Two acidic side chains, a pair of aspartates, are the most distinctive feature of this site. They offer negative charge to any partner that can answer it, while much of the surface around them is greasy. The target is a nucleotidyltransferase domain-containing protein, possibly only one domain of it, and the binder is a 77-residue helical miniprotein. All the structures and binding outcomes described here were computed; none was measured in a laboratory.

Target sequence: MMKEGTVDPEVLEEIIRRIVACSNPEKIVLFGSGARGEMGPASDIDLLVIKSGEFDAGSLTEEIYMNLIGIGKAVDIIVISSLDMERFRNSPYFIVYPALQQGREVYHAGEVST

Starting binder sequence: SRAERVYELLERLQGESGEEQERLIREIREELRKLAEEQPDYMQLERAFYIWVAFGKDPKGLESLIRLFERFKEALQ

Backbone model:
């Protein structure tokens, strides 16, 4: 089943598995053309990785990219903290704002019941 | 090599602003695109550079990118 304009589900699941294994995020959001089903042959997979607690976003991003070597797909990784997500939620000038508004959650570590 | 050229340009980009920063960014994008055509695993670094530009060109982010580039070069040898 070849799909133009959509992300191969098996490839996406493997990407998510690798990200989770090395970063233990709270959630991952698919955004951009992949979330809207509008991917062309040159389109990238856009993922927003949201992690709670204290971490160095630069170092975590490095580890994620290193763990994606050999996956065979261009992947855009943006790592933010849960705290930064709250800050960016109300700031339409930040690049992640559209992802937070219209992105599709593809991973959640567990449901937070409050 | 093209990988060495990209690395040199990234180091020159550190501390730059204004017109020179924009010029170097354009040059780096072009060289990364060509590098990724030569060796597809570098597509990840092309995307990482794009994100760094889009997120406001944070100096610490550039330091991380340069380290990542060094690690990719070593891993892909």
């Amino acid at each position: 089943m070849m799909k133009e304009g959509t992300v191969d589900p098996e490839v996406l699941e493997e990407i998510i598995r690798r990200i989770v294994a090395c970063s233990n995020p709270e959630k991952i959001v698919l955004f951009g053309s992949g979330a809207r089903g509008e991917m062309g042959p040159a389109s990238d997979i856009d993922l927003l990785v949201i992690k709670s607690g204290e971490f160095d976003a630069g170092s975590l991003t490095e580890e994620i990219y290193m763990n994606l070597i050999g996956i065979g797909k261009a992947v855009d990784i943006i790592v933010i903290s849960s705290l930064d997500m709250e800050r960016f939620r109300n700031s339409p000038y930040f690049i992640v704002y559209p992802a937070l508004q219209q992105g599709r959650e593809v991973y959640h570590a567990g449901e937070v019941s409050t | 090599s093209r990988a060495e050229r990209v690395y040199e340009l990234l180091e020159r980009l550190q501390g730059e602003s204004g017109e020179e920063q924009e010029r170097l960014i354009r040059e780096i994008r072009e060289e990364l695109r060509k590098l990724a055509e030569e060796q597809p695993d570098y597509m990840q670094l092309e995307r990482a550079f794009y994100i760094w530009v889009a997120f406001g060109k944070d100096p610490k982010g550039l330091e991380s990118l340069i380290r990542l580039f060094e690690r990719f070069k070593e891993a892909l040898q």

The two acids are the target's Asp44, in a loop, and Asp76, in a strand. Near them lie the strand residues Val75 and Ile78 and the loop residues Lys73 and Ala74. A helical stretch of the target supplies Glu62, Glu63, Tyr65, Met66 and Leu68, and the loop residues Ile69 and Gly70 follow it.

The starting binder met this surface with two helices. On its helix 3, Arg47 formed salt bridges with the target's Asp44 and Asp76, Gln44 and Ala48 lay against Tyr65, and Ile51 and Phe55 covered nonpolar strand residues. On its helix 4, Arg67 and Arg71 paired with the target's glutamates, while Leu68 and Phe72 rested on Tyr65 and Met66. Each round below made one or two substitutions in the best binder so far, called the reference.

The first round tested R47M, in the middle of the binder's helix 3. Arg47 packed against the target's Asp44 and Asp76 and formed salt bridges with both. The variant was predicted to bind much worse, and the reference stayed as it was. The model gave no reliable placement for Met47, so its contacts can't be read. A likely reason is that methionine has no charge with which to answer two acids.

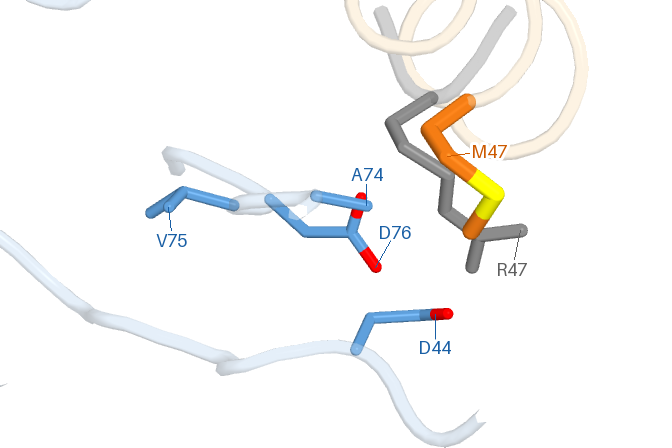
R47M, with the old side chain in gray, the new one in orange and the target's Asp44, Ala74, Val75 and Asp76 in blue. The close-ups each come from a single predicted structure, whose polar contacts are dashed; some don't hold up in repeat predictions, and the text doesn't count them.

The second round moved to helix 4 of the binder with F72Q. Phe72 lay against the target's Tyr65, Met66 and Ile69. With glutamine there, binding was predicted to be much worse, and the substitution was dropped. No trustworthy pose came with it. Glutamine is polar and lacks an aromatic ring, so it probably suits this largely nonpolar patch poorly.

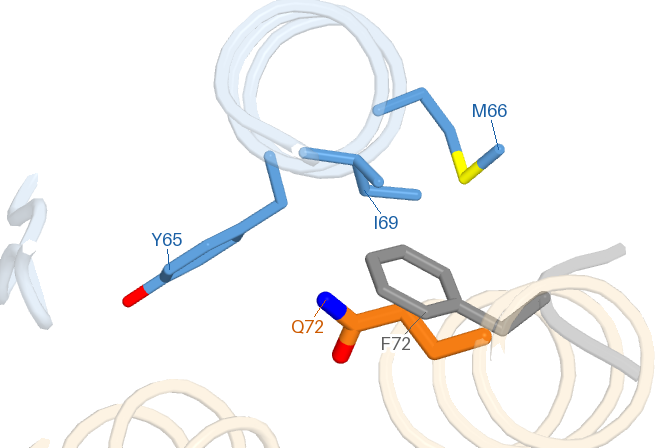
F72Q, with the target's Tyr65, Met66 and Ile69.

The third round combined D41K and I51N, both on the binder's helix 3. Asp41 made only marginal contact with the target's Ile69 and Gly70, whereas Ile51 packed against Asp76 and Ile78. Together the two were predicted to bind worse, and neither was kept. The new contacts could not be modelled with confidence. Replacing a greasy isoleucine with polar asparagine may have cost contact with Ile78, but the pair doesn't show which change mattered.

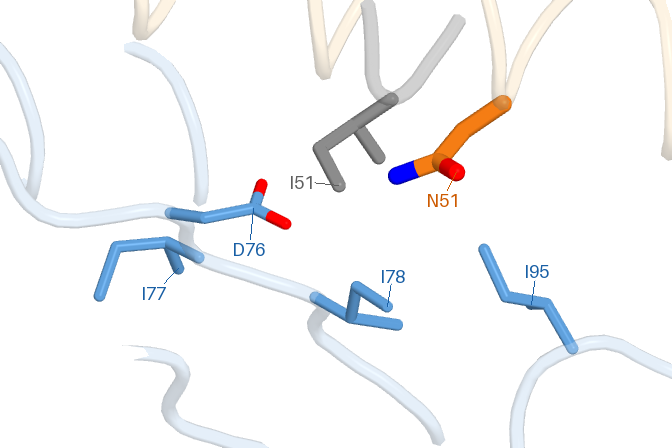
I51N, with the target's Asp76, Ile77, Ile78 and Ile95.

In the fourth round the substitution was R71N, on the binder's helix 4. Arg71 formed salt bridges with the target's Glu62 and Glu63 and also packed on Met66. The prediction was for much worse binding, so Arg71 remained in the reference. Where Asn71 would sit was left uncertain. Asparagine is shorter and uncharged, which probably forfeits the pairing with the two glutamates.

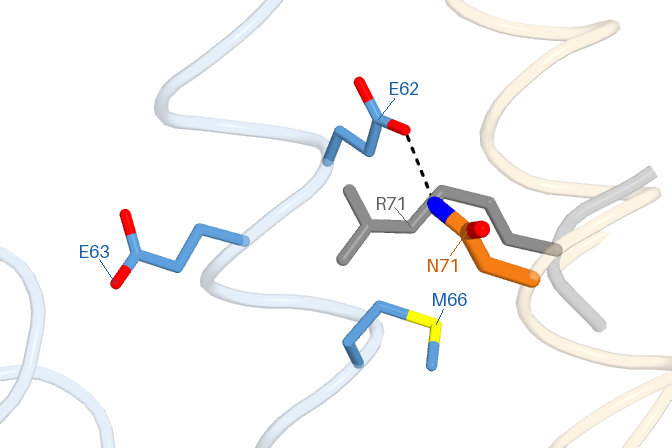
R71N, with the target's Glu62, Glu63 and Met66.

The fifth round tried A54L, further along the binder's helix 3. Ala54 packed on the target's Ile95, a loop residue. This variant was predicted to bind much better, and it became the new reference. Yet Leu54 only grazed Ile95. Elsewhere, the binder's Asp41 now packed on the target's Ile69, while Met43 lost its contact with Ala74. These small shifts don't explain so large a predicted gain.

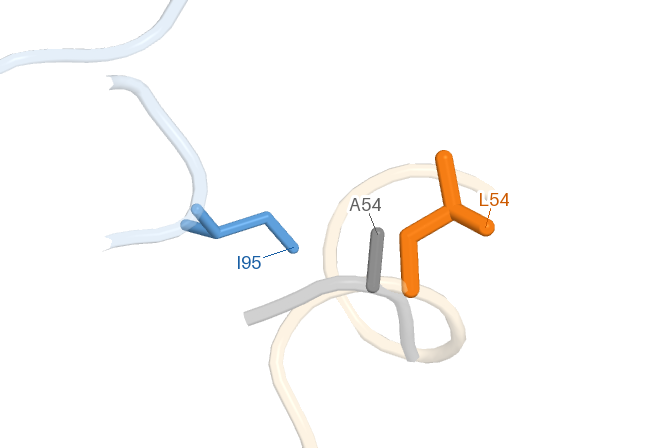
A54L, with the target's Ile95.

The sixth round, starting from the binder with Leu54, joined D41L on helix 3 to R67F on helix 4. Asp41 packed on the target's Ile69 and hydrogen-bonded to the backbone of Gly70, and Arg67 formed a salt bridge with Glu62. The double variant was predicted to bind much worse, and the reference was unchanged. Neither new side chain was placed with confidence. Both substitutions remove a charge, and the loss of Arg67's pairing with Glu62 may have contributed, but the two effects can't be separated.

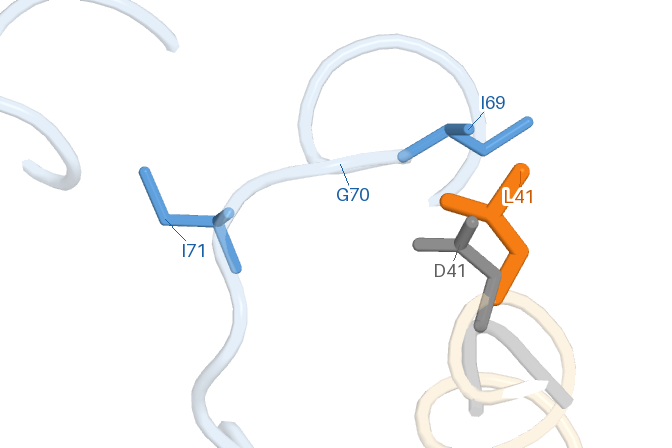
D41L, laid onto the earlier design's pose, with the target's Ile69, Gly70 and Ile71.

Round seven changed a residue near the end of the binder's helix 4: L76K. Leu76 had only a slight contact with the target's Ile69. Even so, the lysine variant was predicted to bind much worse, and leucine was retained. Lys76 kept no lasting contact with the target. A charged side chain is a poor partner for isoleucine, though so marginal a contact hardly accounts for the size of the drop.

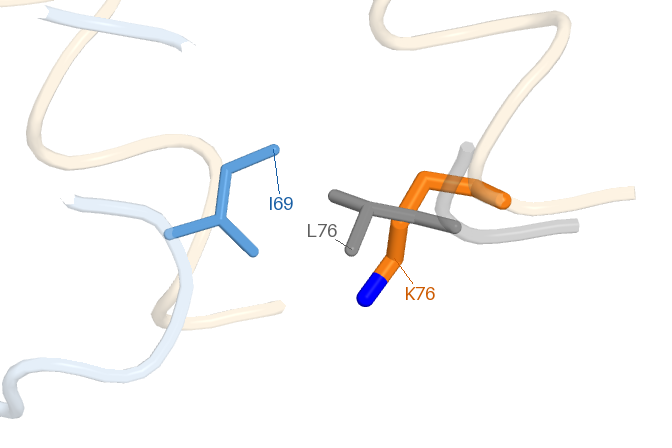
L76K, with the target's Ile69.

Round eight returned to the arginine on helix 3 with R47N. In the current reference, Arg47 packed on the target's Asp44, Ala74 and Asp76 and held salt bridges to both aspartates. Asparagine was predicted to bind worse, so the arginine stayed. Asn47 did find partners, hydrogen-bonding to Asp76 and to the backbone of Val75, but it no longer reached Asp44. The binder's Met43 regained Ala74, while its Ile51 lost Asp76. The likeliest cost is the positive charge, which a neutral side chain can't replace.

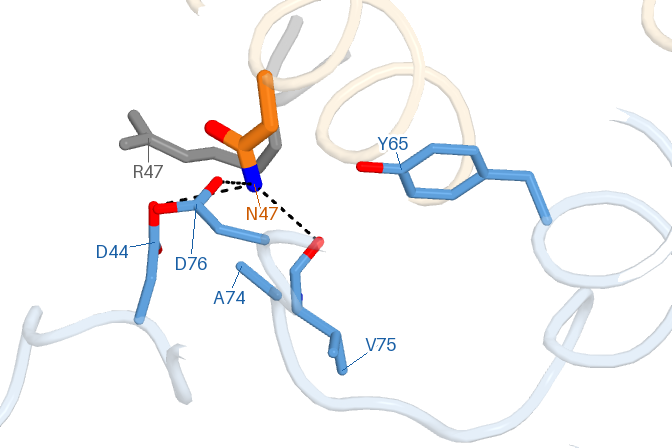
R47N, with the target's Asp44, Tyr65, Ala74, Val75 and Asp76.

Round nine paired Q44E on the binder's helix 3 with L68I on its helix 4. Gln44 packed on the target's Tyr65 and Ala74 and hydrogen-bonded to the backbone of Lys73 and Val75. Leu68 packed on Glu62, Tyr65 and Met66. The combination was predicted to bind much worse and was set aside, with no dependable pose for either residue. The added negative charge of Glu44, on a surface already rich in acids, is one possible cause, but L68I could equally be to blame.

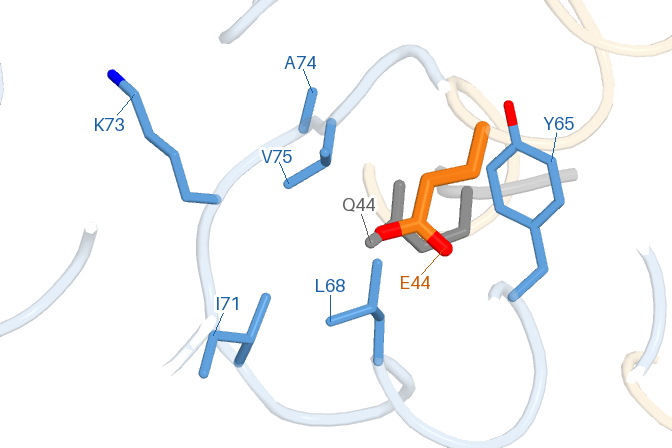
Q44E, with the target's Tyr65, Leu68, Ile71, Lys73, Ala74 and Val75.

Round ten tested F69I, on the binder's helix 4 but away from the interface, where Phe69 had no stable contact with the target. Predicted binding was essentially unchanged, and the reference kept its phenylalanine. Ile69 of the binder made no stable contact either, which fits the flat result.

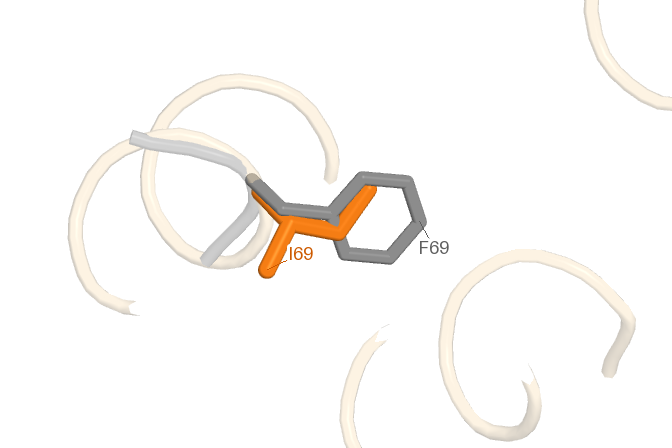
F69I, with no target residue close enough to be drawn.

Round eleven substituted E30S on the binder's helix 2, another position without a steady target contact. Again the variant was predicted to bind about as well as the reference, which was left alone. Ser30 touched nothing on the target. The binder's Phe55 did lose its packing on Val96, with no clear effect on the prediction.

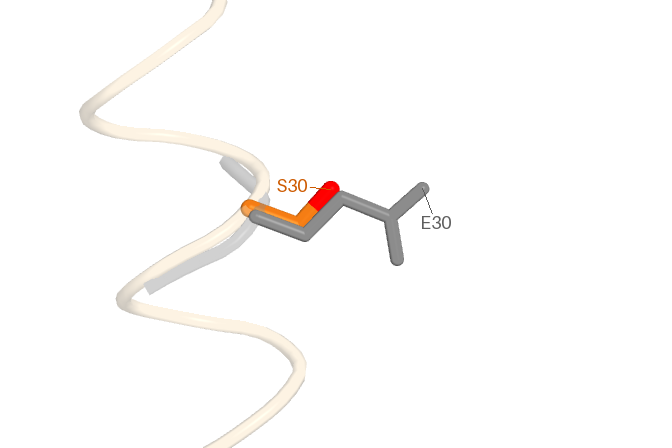
E30S, with no target residue close enough to be drawn.

Round twelve brought together A48V on helix 3 and R71L on helix 4 of the binder. Ala48 packed on the target's Tyr65, and Arg71 paired with Glu62 and Glu63 while lying on Met66. The pair was predicted to bind much worse, and both original residues were kept. The model could not settle the new side chains. Losing the charge at position 71 is a plausible cause, in keeping with R71N, but the valine's share is unknown.

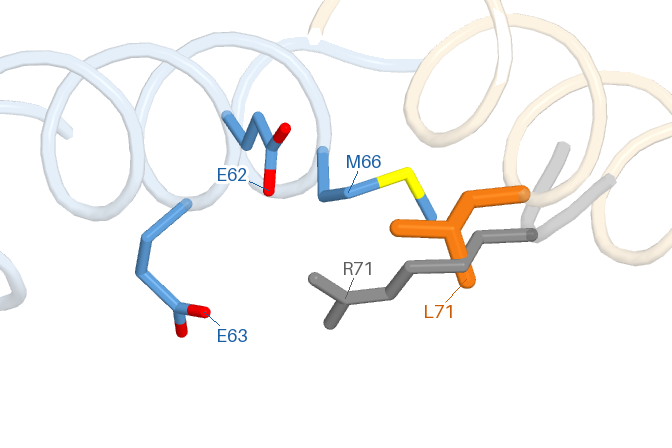
R71L, with the target's Glu62, Glu63 and Met66.

Round thirteen looked at the same helix 3 position alone, with A48P. The reference's Ala48 packed on the target's Tyr65. Proline was predicted to bind much worse, and alanine held its place. No pose could be trusted. Proline is poorly tolerated inside helices, so the damage may lie in the binder's own shape more than in one lost contact.

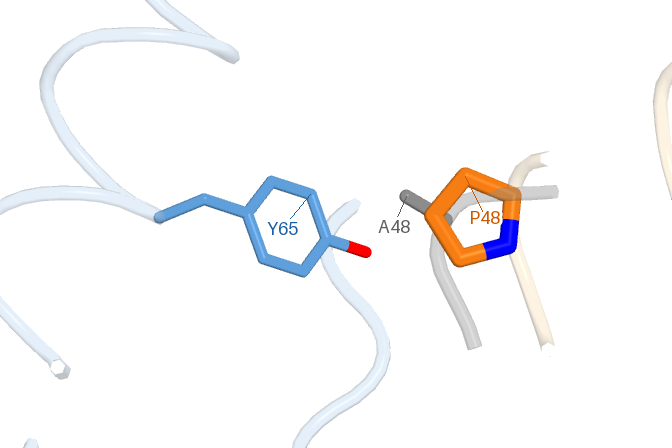
A48P, with the target's Tyr65.

Round fourteen made two neighbouring substitutions on the binder's helix 3, Q44N and L45I. Gln44 packed on the target's Tyr65 and Ala74 and hydrogen-bonded to the backbone of Lys73 and Val75, while Leu45 had no steady contact. The double variant was predicted to bind better and was carried forward as the new reference. Asn44 kept Tyr65 and both backbone hydrogen bonds but gave up Ala74, and Ile45 still touched nothing on the target. The contacts therefore don't explain the gain, and it can't be assigned to either change.

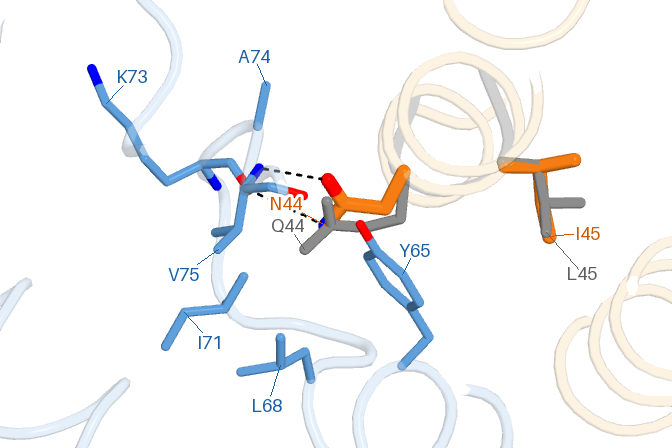
Q44N and L45I, with the target's Tyr65, Leu68, Ile71, Lys73, Ala74 and Val75.

Round fifteen, built on that binder, combined D41N on helix 3 with R67L on helix 4. Asp41 packed on the target's Ile69 and hydrogen-bonded to the backbone of Gly70, and Arg67 packed on Glu62 and formed a salt bridge with it. Binding was predicted to be much worse, and the reference stood. Asn41 kept the hydrogen bond but not the packing, and Leu67 scarcely met Glu62. The missing salt bridge is a reasonable suspect, though the pair leaves this unproven.

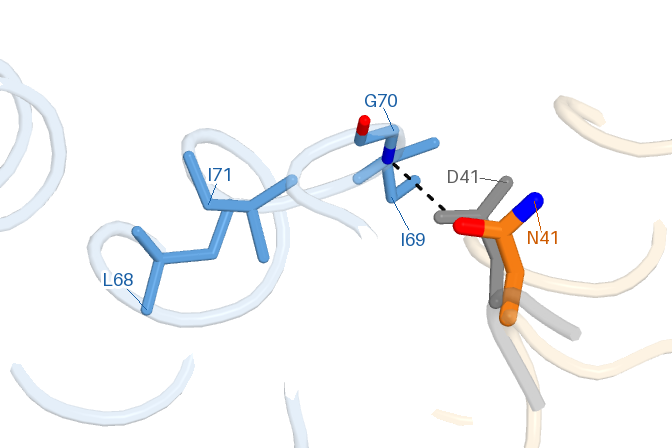
D41N, with the target's Leu68, Ile69, Gly70 and Ile71.

Round sixteen put R47M together with L68M. Arg47 now packed on the target's Asp44, Ala74, Val75 and Asp76, with salt bridges to both aspartates, and Leu68 of helix 4 packed on Glu62, Tyr65 and Met66. The variant was predicted to bind much worse and was not adopted. Neither methionine had a reliable position. The lost charge at position 47 probably mattered, as it may have when R47M was tried alone; what L68M added can't be told.

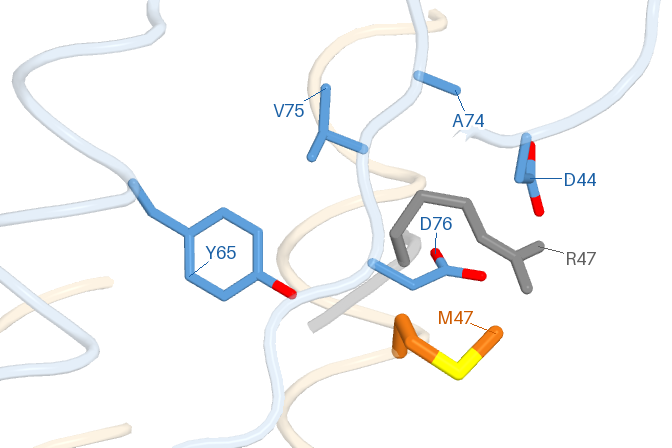
R47M, with the target's Asp44, Tyr65, Ala74, Val75 and Asp76.

The best design overall was therefore the binder from round fourteen, which carries A54L, Q44N and L45I. It was predicted to bind much better than the starting design, with a confidently modelled interface.

Final binder sequence: SRAERVYELLERLQGESGEEQERLIREIREELRKLAEEQPDYMNIERAFYIWVLFGKDPKGLESLIRLFERFKEALQ

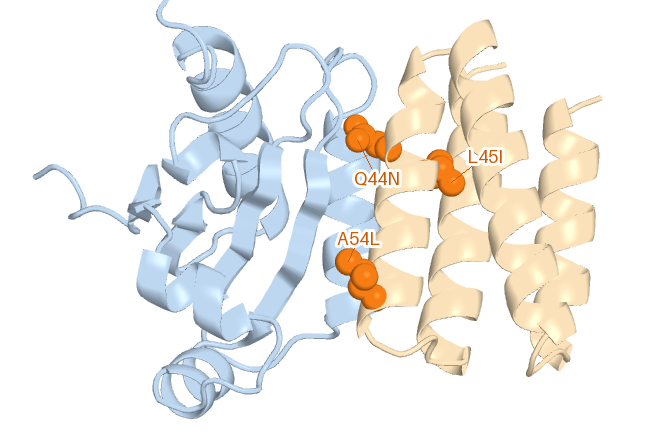
The whole final complex, with the target in pale blue, the binder in pale orange and the side chains that differ from the start as orange spheres.

What the predictions favor for this target is, first, positive charge facing its acids. Arginine at binder position 47, opposite Asp44 and Asp76, was predicted to be better than methionine or asparagine. Arginine at position 71, opposite Glu62 and Glu63, was favored over asparagine, and the paired test with leucine agrees. Arg67, opposite Glu62, looks similar, but it was only ever changed together with Asp41, so the value of each remains uncertain.

Second, the nonpolar patches call for nonpolar side chains. Phe72, against Tyr65, Met66 and Ile69, was clearly preferred to glutamine, and Leu76 to lysine. Ile51 and Leu68 probably belong in this group, although they were changed only in pairs, and Phe55 was never tested. Leucine at position 54 brought a large predicted gain that its faint contact with Ile95 doesn't explain.

Third, position 44 suits a small, neutral, polar side chain that can hydrogen-bond to the backbone of Lys73 and Val75. Asparagine did well there alongside L45I, and glutamate did poorly alongside L68I. At position 48, against Tyr65, alanine is the safe choice; proline should be avoided, and valine remains unresolved. Positions 30 and 69, away from the target, tolerated the single changes tried, so the predictions give little reason to spend effort there.